# A minibinder at the helices and sheet of a Frankia DNA-binding protein

The starting design is an 86-residue minibinder with four helices and one strand, set against a DNA-binding protein from Frankia.

Target: MLRRPGAPSYELLIDEAAVRRPSAPPPVMREQLAHLAARADEENVTVRVLPIEAVVRDYQTLPGALSLYTYPDPGDPVVAAIESITTDVIVTDSAQVARYAERYDLLAEVALSPGDSVEFISQAATKLPDR

Starting design: MSSEEFIDKVLEFAREFAKKYPEYEDLILEIGRHHAERRLFPELFGSSPALVKIDTNHPASELAEIIEEFNKEMEKFLEEIEKENQ

The binder's second helix faces the target's His35 and Arg39, and its short third helix rests on Leu12, Gln32 and Leu36. Its strand lies along target residues 68 to 70, and its fourth helix reaches Ile90. All structures and outcomes here are computed, and none comes from an assay.

Each candidate modifies the best design so far and is compared with it. Swapped residues belong to the binder, and their contact partners to the target.

## The strand and the central helices

The first candidate swaps Lys53 to Pro, at a strand position resting on Thr70. This is predicted to be deleterious, and no reliable binding mode emerges. Proline lacks a backbone NH and probably distorts the strand.

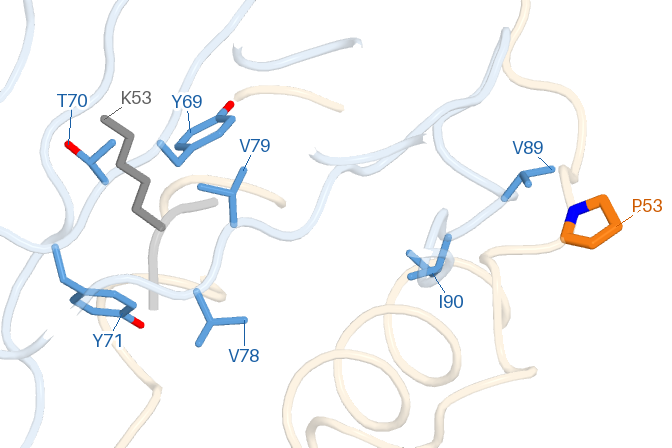
Lys53 to Pro, overlaid on the earlier pose near target Tyr69, Thr70 and Tyr71, with the old side chain gray, the new one orange and target residues blue. The close-ups each come from a single predicted structure, whose polar contacts are dashed; a bond that most other predictions lack is treated as absent in the text.

Leu44 to Arg replaces a third-helix residue nestled against Gln32, Leu33 and Leu36. The prediction is deleterious, with no dependable placement of the binder. A charge is likely hard to bury in this largely nonpolar patch.

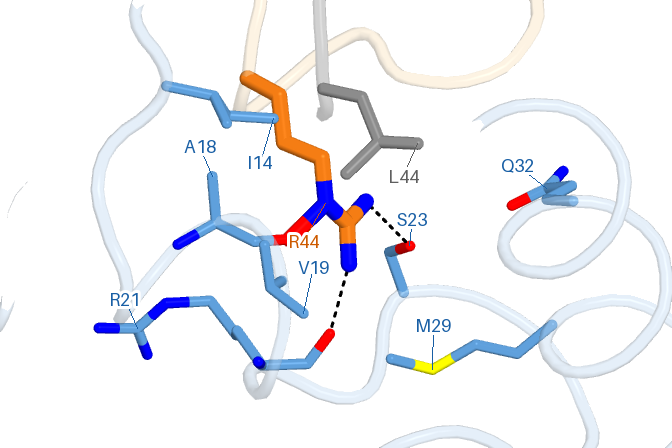
Leu44 to Arg near target Ala18, Val19 and Gln32.

Arg33 to Glu alters a second-helix residue pressed against the like-charged Arg39. The swap is predicted to be strongly beneficial and is carried forward. Glu33 forms a salt bridge with Arg39, plausibly turning repulsion into attraction despite the nearby Glu42. The pose also shifts, bringing binder Phe45 onto Leu36 and the backbone of binder Pro49 into a hydrogen bond with Leu13.

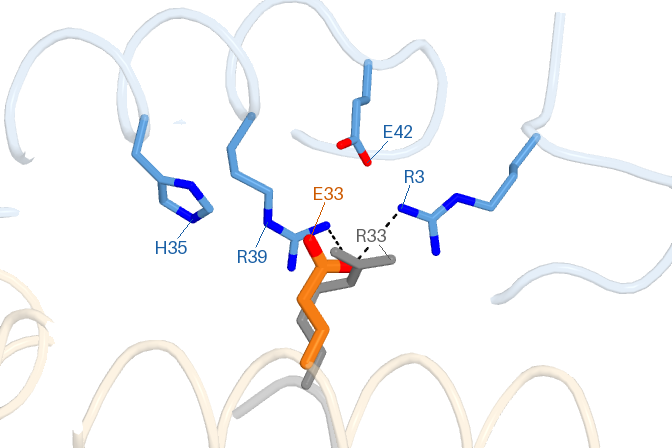
Arg33 to Glu beside target Arg39 and Glu42.

The next candidate pairs Glu43 to Arg with Ala50 to Leu. Glu43, in the third helix, touches Ser23; Ala50, in the strand, touches Tyr10 and bonds through its backbone to Leu66 and Leu68. The pair is predicted to be neutral and is not retained. These contacts persist, and Leu50 also reaches Leu12 and Ser67 without evident gain.

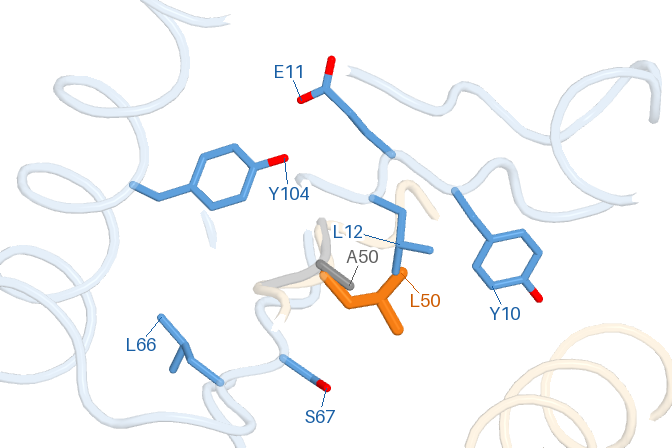
Ala50 to Leu among target Tyr10, Leu12 and Ser67.

## The fourth helix and its surroundings

Arg38 to Val comes with Asn71 to Phe. Arg38, in the second helix, contacts Ala65 and forms a salt bridge with Glu83, while Asn71, in the fourth, hydrogen-bonds to Asp88. Together they are predicted to be strongly deleterious, leaving the pose uncertain. Both remove polar partners of acidic residues, so either could be responsible.

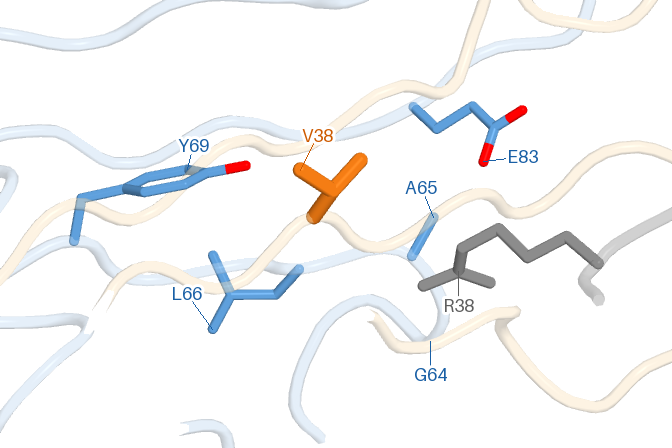
Arg38 to Val, overlaid on the earlier pose near target Ala65 and Glu83.

Thr56 to Lys changes a loop residue that only grazes Tyr71. A strongly deleterious effect is predicted, and the binder finds no convincing position. So faint a contact does not explain the loss.

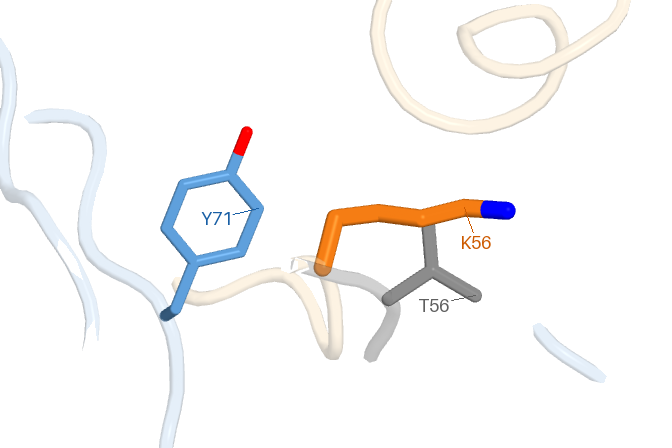
Thr56 to Lys beside target Tyr71.

Ala64 to Tyr enlarges a fourth-helix residue that sits on Val79. This is predicted to be strongly deleterious. Tyr64 reaches Ile90 and Thr92, but the pose moves, breaking binder Arg38's salt bridge and binder Ala50's backbone bonds. The ring probably needs more room than the site offers.

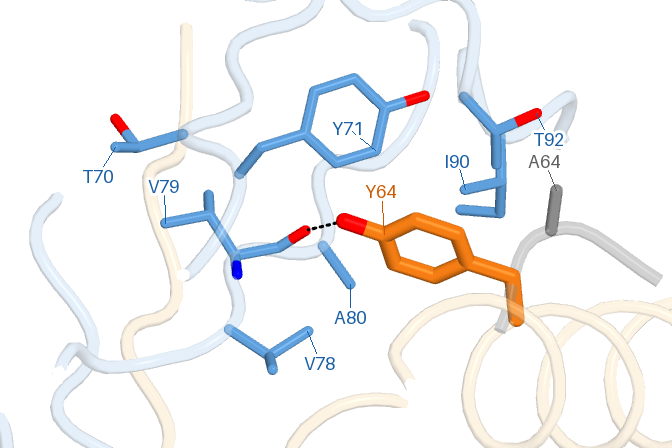
Ala64 to Tyr near target Val79, Ile90 and Thr92.

On the same helix, Ile67 to Met replaces a side chain lying against Tyr69. The predicted effect is neutral, so isoleucine stays. Methionine adds Val79 and Ile90 as partners while binder Ala64 loses Val79, perhaps an even trade.

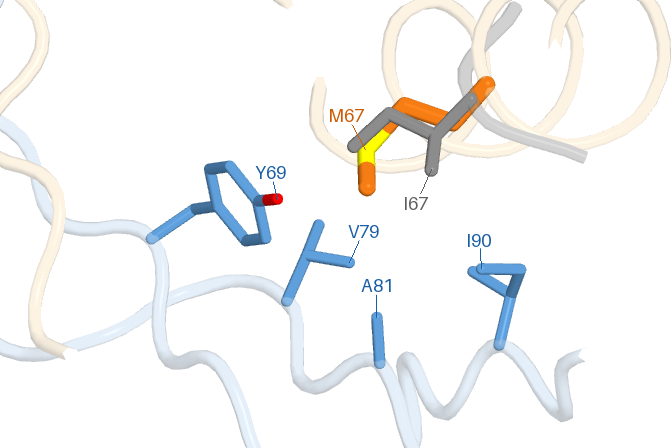
Ile67 to Met among target Tyr69, Val79 and Ile90.

His58 to Leu alters a loop residue whose backbone hydrogen-bonds to Tyr71. It is predicted to be beneficial and joins the best design so far. The bond remains and Leu58 gains no new partner, so the contacts leave the improvement unexplained.

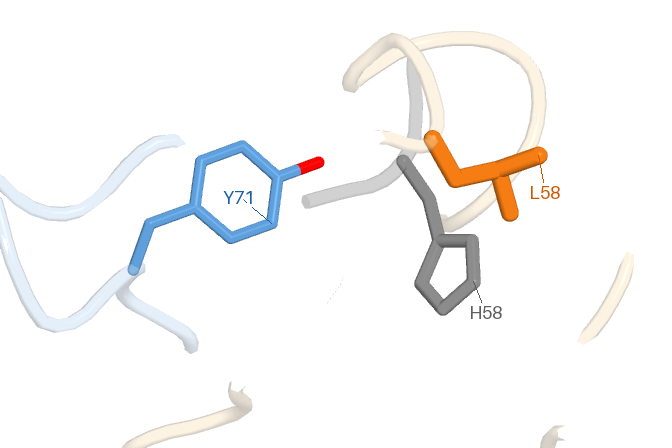
His58 to Leu beside target Tyr71.

Ile7 to Leu is combined with Glu68 to Lys. Ile7, in the first helix, brushes His35, and Glu68, in the fourth, leans on Ile90. The combination is predicted to be neutral and is set aside. Leu7 has no lasting target contact, while Lys68 still meets Ile90, a contact that presumably needs no particular charge.

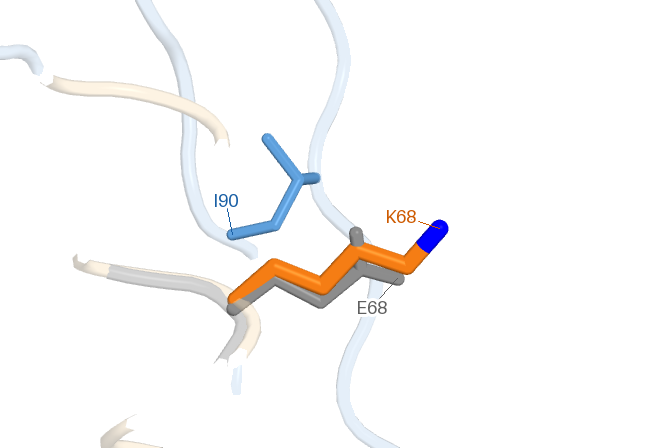
Glu68 to Lys beside target Ile90.

Another candidate carries Glu37 to Gln and Leu63 to Val. Glu37, in the second helix, hydrogen-bonds to His35 and forms a salt bridge with Arg39; Leu63, in the fourth, covers Tyr71 and Val79. The prediction is strongly deleterious, with no trustworthy pose. The lost charge, the shorter nonpolar side chain or both may be the cause.

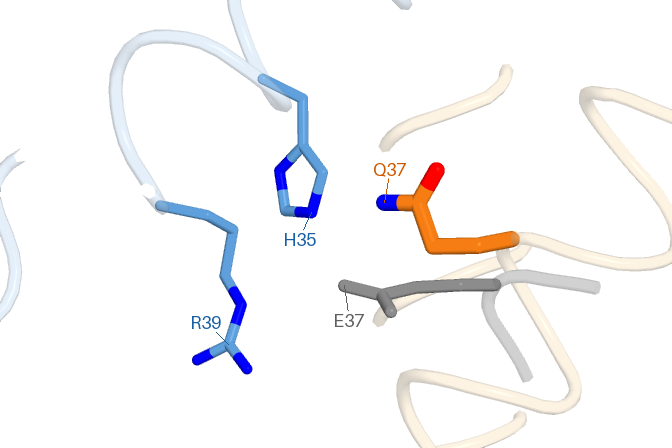
Glu37 to Gln near target His35 and Arg39.

## The strand and neighboring surfaces

Leu51 to Met changes a strand residue that lies against Leu68, Thr70 and Tyr104 and pairs its backbone with Glu11. The swap is predicted to be strongly deleterious. Met51 pairs with Leu13 instead and, though still touching Tyr104, moves to Leu62, Pro63 and Leu66. This suggests that the strand has slipped out of register.

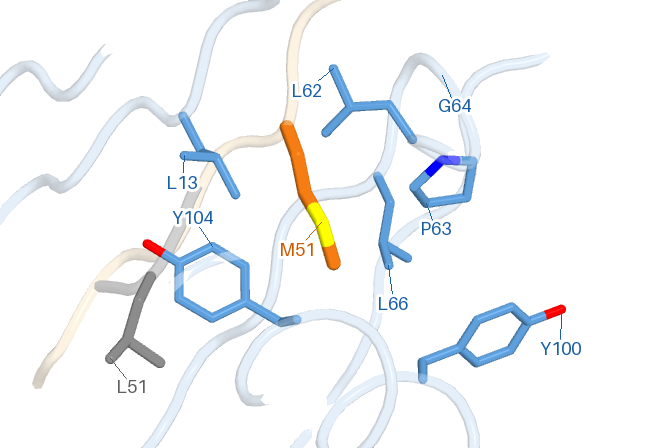
Leu51 to Met near target Leu13, Leu66 and Tyr104, with the old binder overlaid on the new pose.

Ala50 to Ser adds a hydroxyl at the position that touches Tyr10 and pairs with Leu66 and Leu68. A neutral result is predicted, and alanine remains. Serine keeps those contacts, touches Leu12 and hydrogen-bonds to Ser67. As with leucine here, the backbone seems to matter more than the side chain.

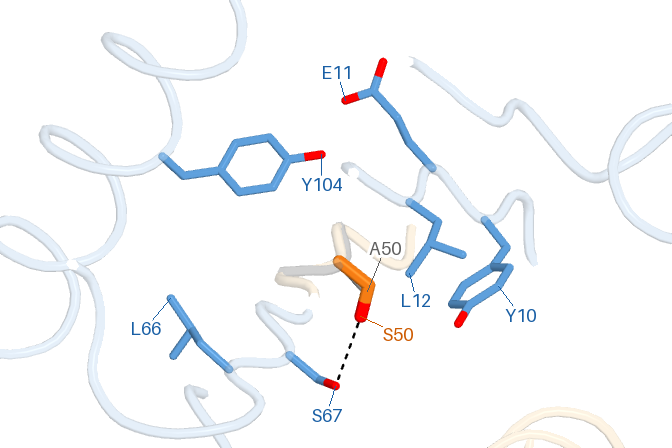
Ala50 to Ser near target Tyr10, Leu12 and Ser67.

Asp55 to Leu replaces a loop residue in marginal contact with Pro72. It is predicted to be strongly deleterious, and no clear binding mode results. The contacts offer no explanation, although aspartate often helps to shape loops.

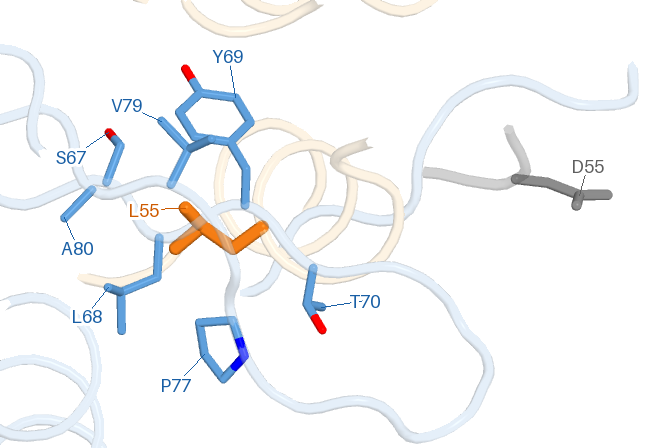
Asp55 to Leu, overlaid on the earlier pose, with target Tyr69, Thr70 and Pro77.

Leu51 to His and Val52 to Lys change adjacent strand residues. Leu51 sits on Leu68, Thr70 and Tyr104, while Val52 touches Tyr10 and Tyr69 and pairs with Leu68 and Thr70. The predicted outcome is strongly deleterious. The pose shifts, with His51 pairing to Leu13 and Lys52 to Leu66 and Leu68. The register again appears to slip, though neither swap can be singled out.

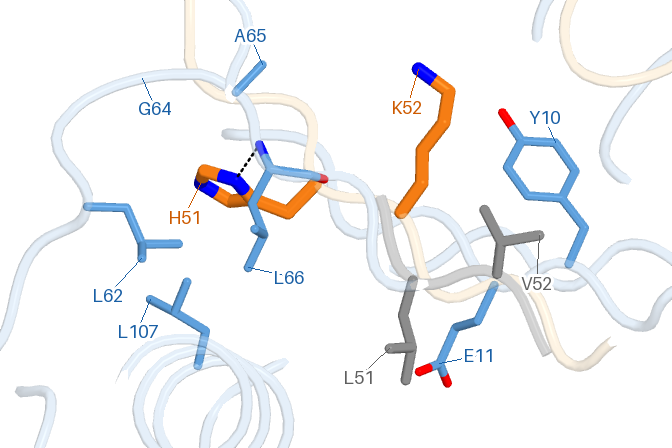
Leu51 to His and Val52 to Lys near target Tyr10, Leu62 and Leu66, with the old binder overlaid on the new pose.

Leu51 to Gln puts an amide at the same site beside Leu68, Thr70 and Tyr104. This is predicted to be neutral and is not adopted. Gln51 loses Leu68 but keeps the other partners and the backbone bond to Glu11. Holding the register therefore seems more important here than being nonpolar.

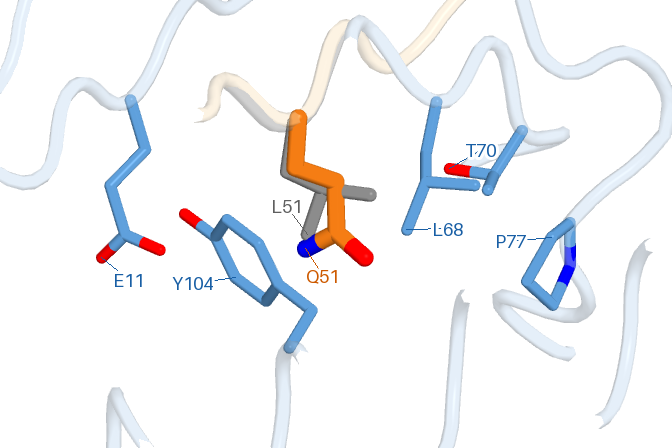
Leu51 to Gln among target Glu11, Thr70 and Tyr104.

In the second helix, Glu30 to Arg accompanies Glu37 to Asp. Glu30 touches Pro8 and Tyr10, hydrogen-bonds to Asn44 and forms salt bridges with Arg3 and Arg39, but lies near the like-charged Glu42. Glu37 engages His35 and Arg39. The pair is predicted to be beneficial and is carried forward. Arg30 gives up the old polar bonds and bridges to Glu42, despite the nearby Arg39, while Asp37 keeps its hydrogen bond and salt bridge. Charges may be better matched overall, but the contributions cannot be separated.

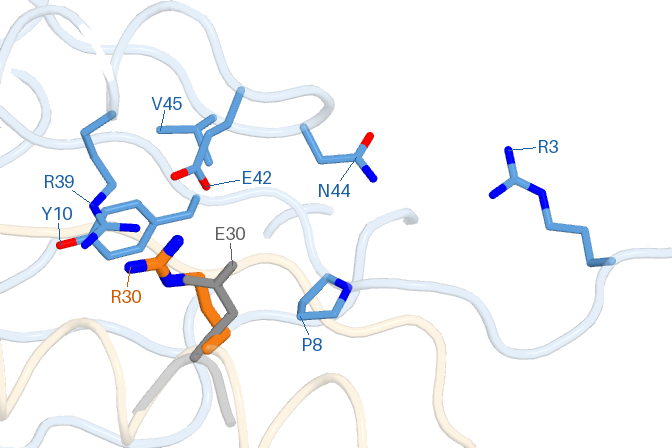
Glu30 to Arg near target Arg3, Arg39 and Glu42.

Val52 to Asn is tried with Ala64 to Leu. Val52 rests on Tyr10 and Tyr69 from the strand, and Ala64 on Val79 from the fourth helix. The candidate is predicted to be strongly deleterious and yields no credible pose. Polarity at 52 or bulk at 64 could account for this, in line with the earlier swaps at both sites.

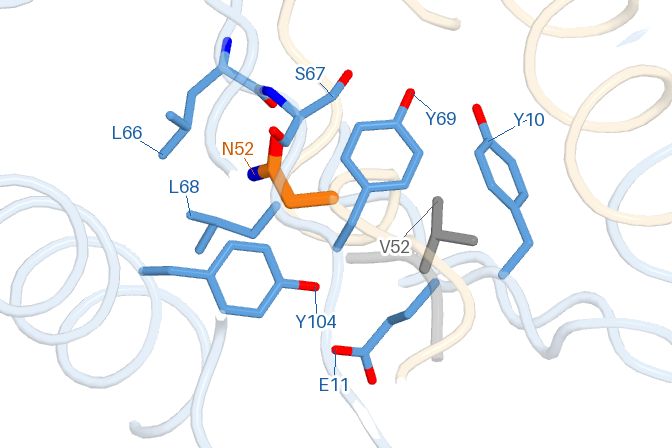
Val52 to Asn, overlaid on the earlier pose near target Tyr10, Leu68 and Tyr69.

## The resulting interface

The best design overall carries Glu30 to Arg, Arg33 to Glu, Glu37 to Asp and His58 to Leu. It is predicted to be much better than the start, with a confidently modelled interface.

Final design: MSSEEFIDKVLEFAREFAKKYPEYEDLILRIGEHHADRRLFPELFGSSPALVKIDTNLPASELAEIIEEFNKEMEKFLEEIEKENQ

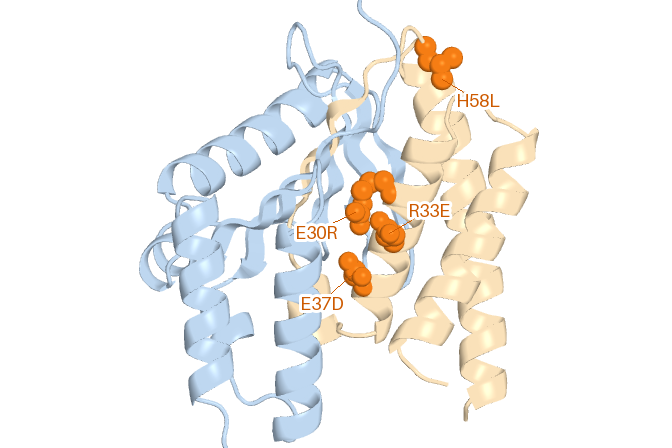
The final complex, with the target pale blue, the binder pale orange and side chains that differ from the start as orange spheres.

The predictions favor a binder strand, around positions 49 to 54, whose backbone pairs with target residues 9 to 13 on one side and 66 to 70 on the other. Position 50 tolerates varied side chains, 51 accepts leucine or glutamine, and 52 appears best left as valine. Proline at 53 and swaps that shift the register, such as methionine at 51, are disfavored.

On the second helix, they favor acidic residues at 33 and 37 facing the target's Arg39, with the clearest evidence at 33. Arginines at 30 and 38 meet the target's Glu42 and Glu83, although neither was tested alone. Binder Phe41, Leu44 and Phe45 supply nonpolar contact around the target's Gln32, His35 and Leu36, and arginine at 44 is disfavored.

Toward the fourth helix, the predictions favor leucine at 58 and a small residue at 64 against the target's Val79. They also favor keeping binder Asp55 and Thr56, where the swaps tried are costly even though these residues make little contact with the target.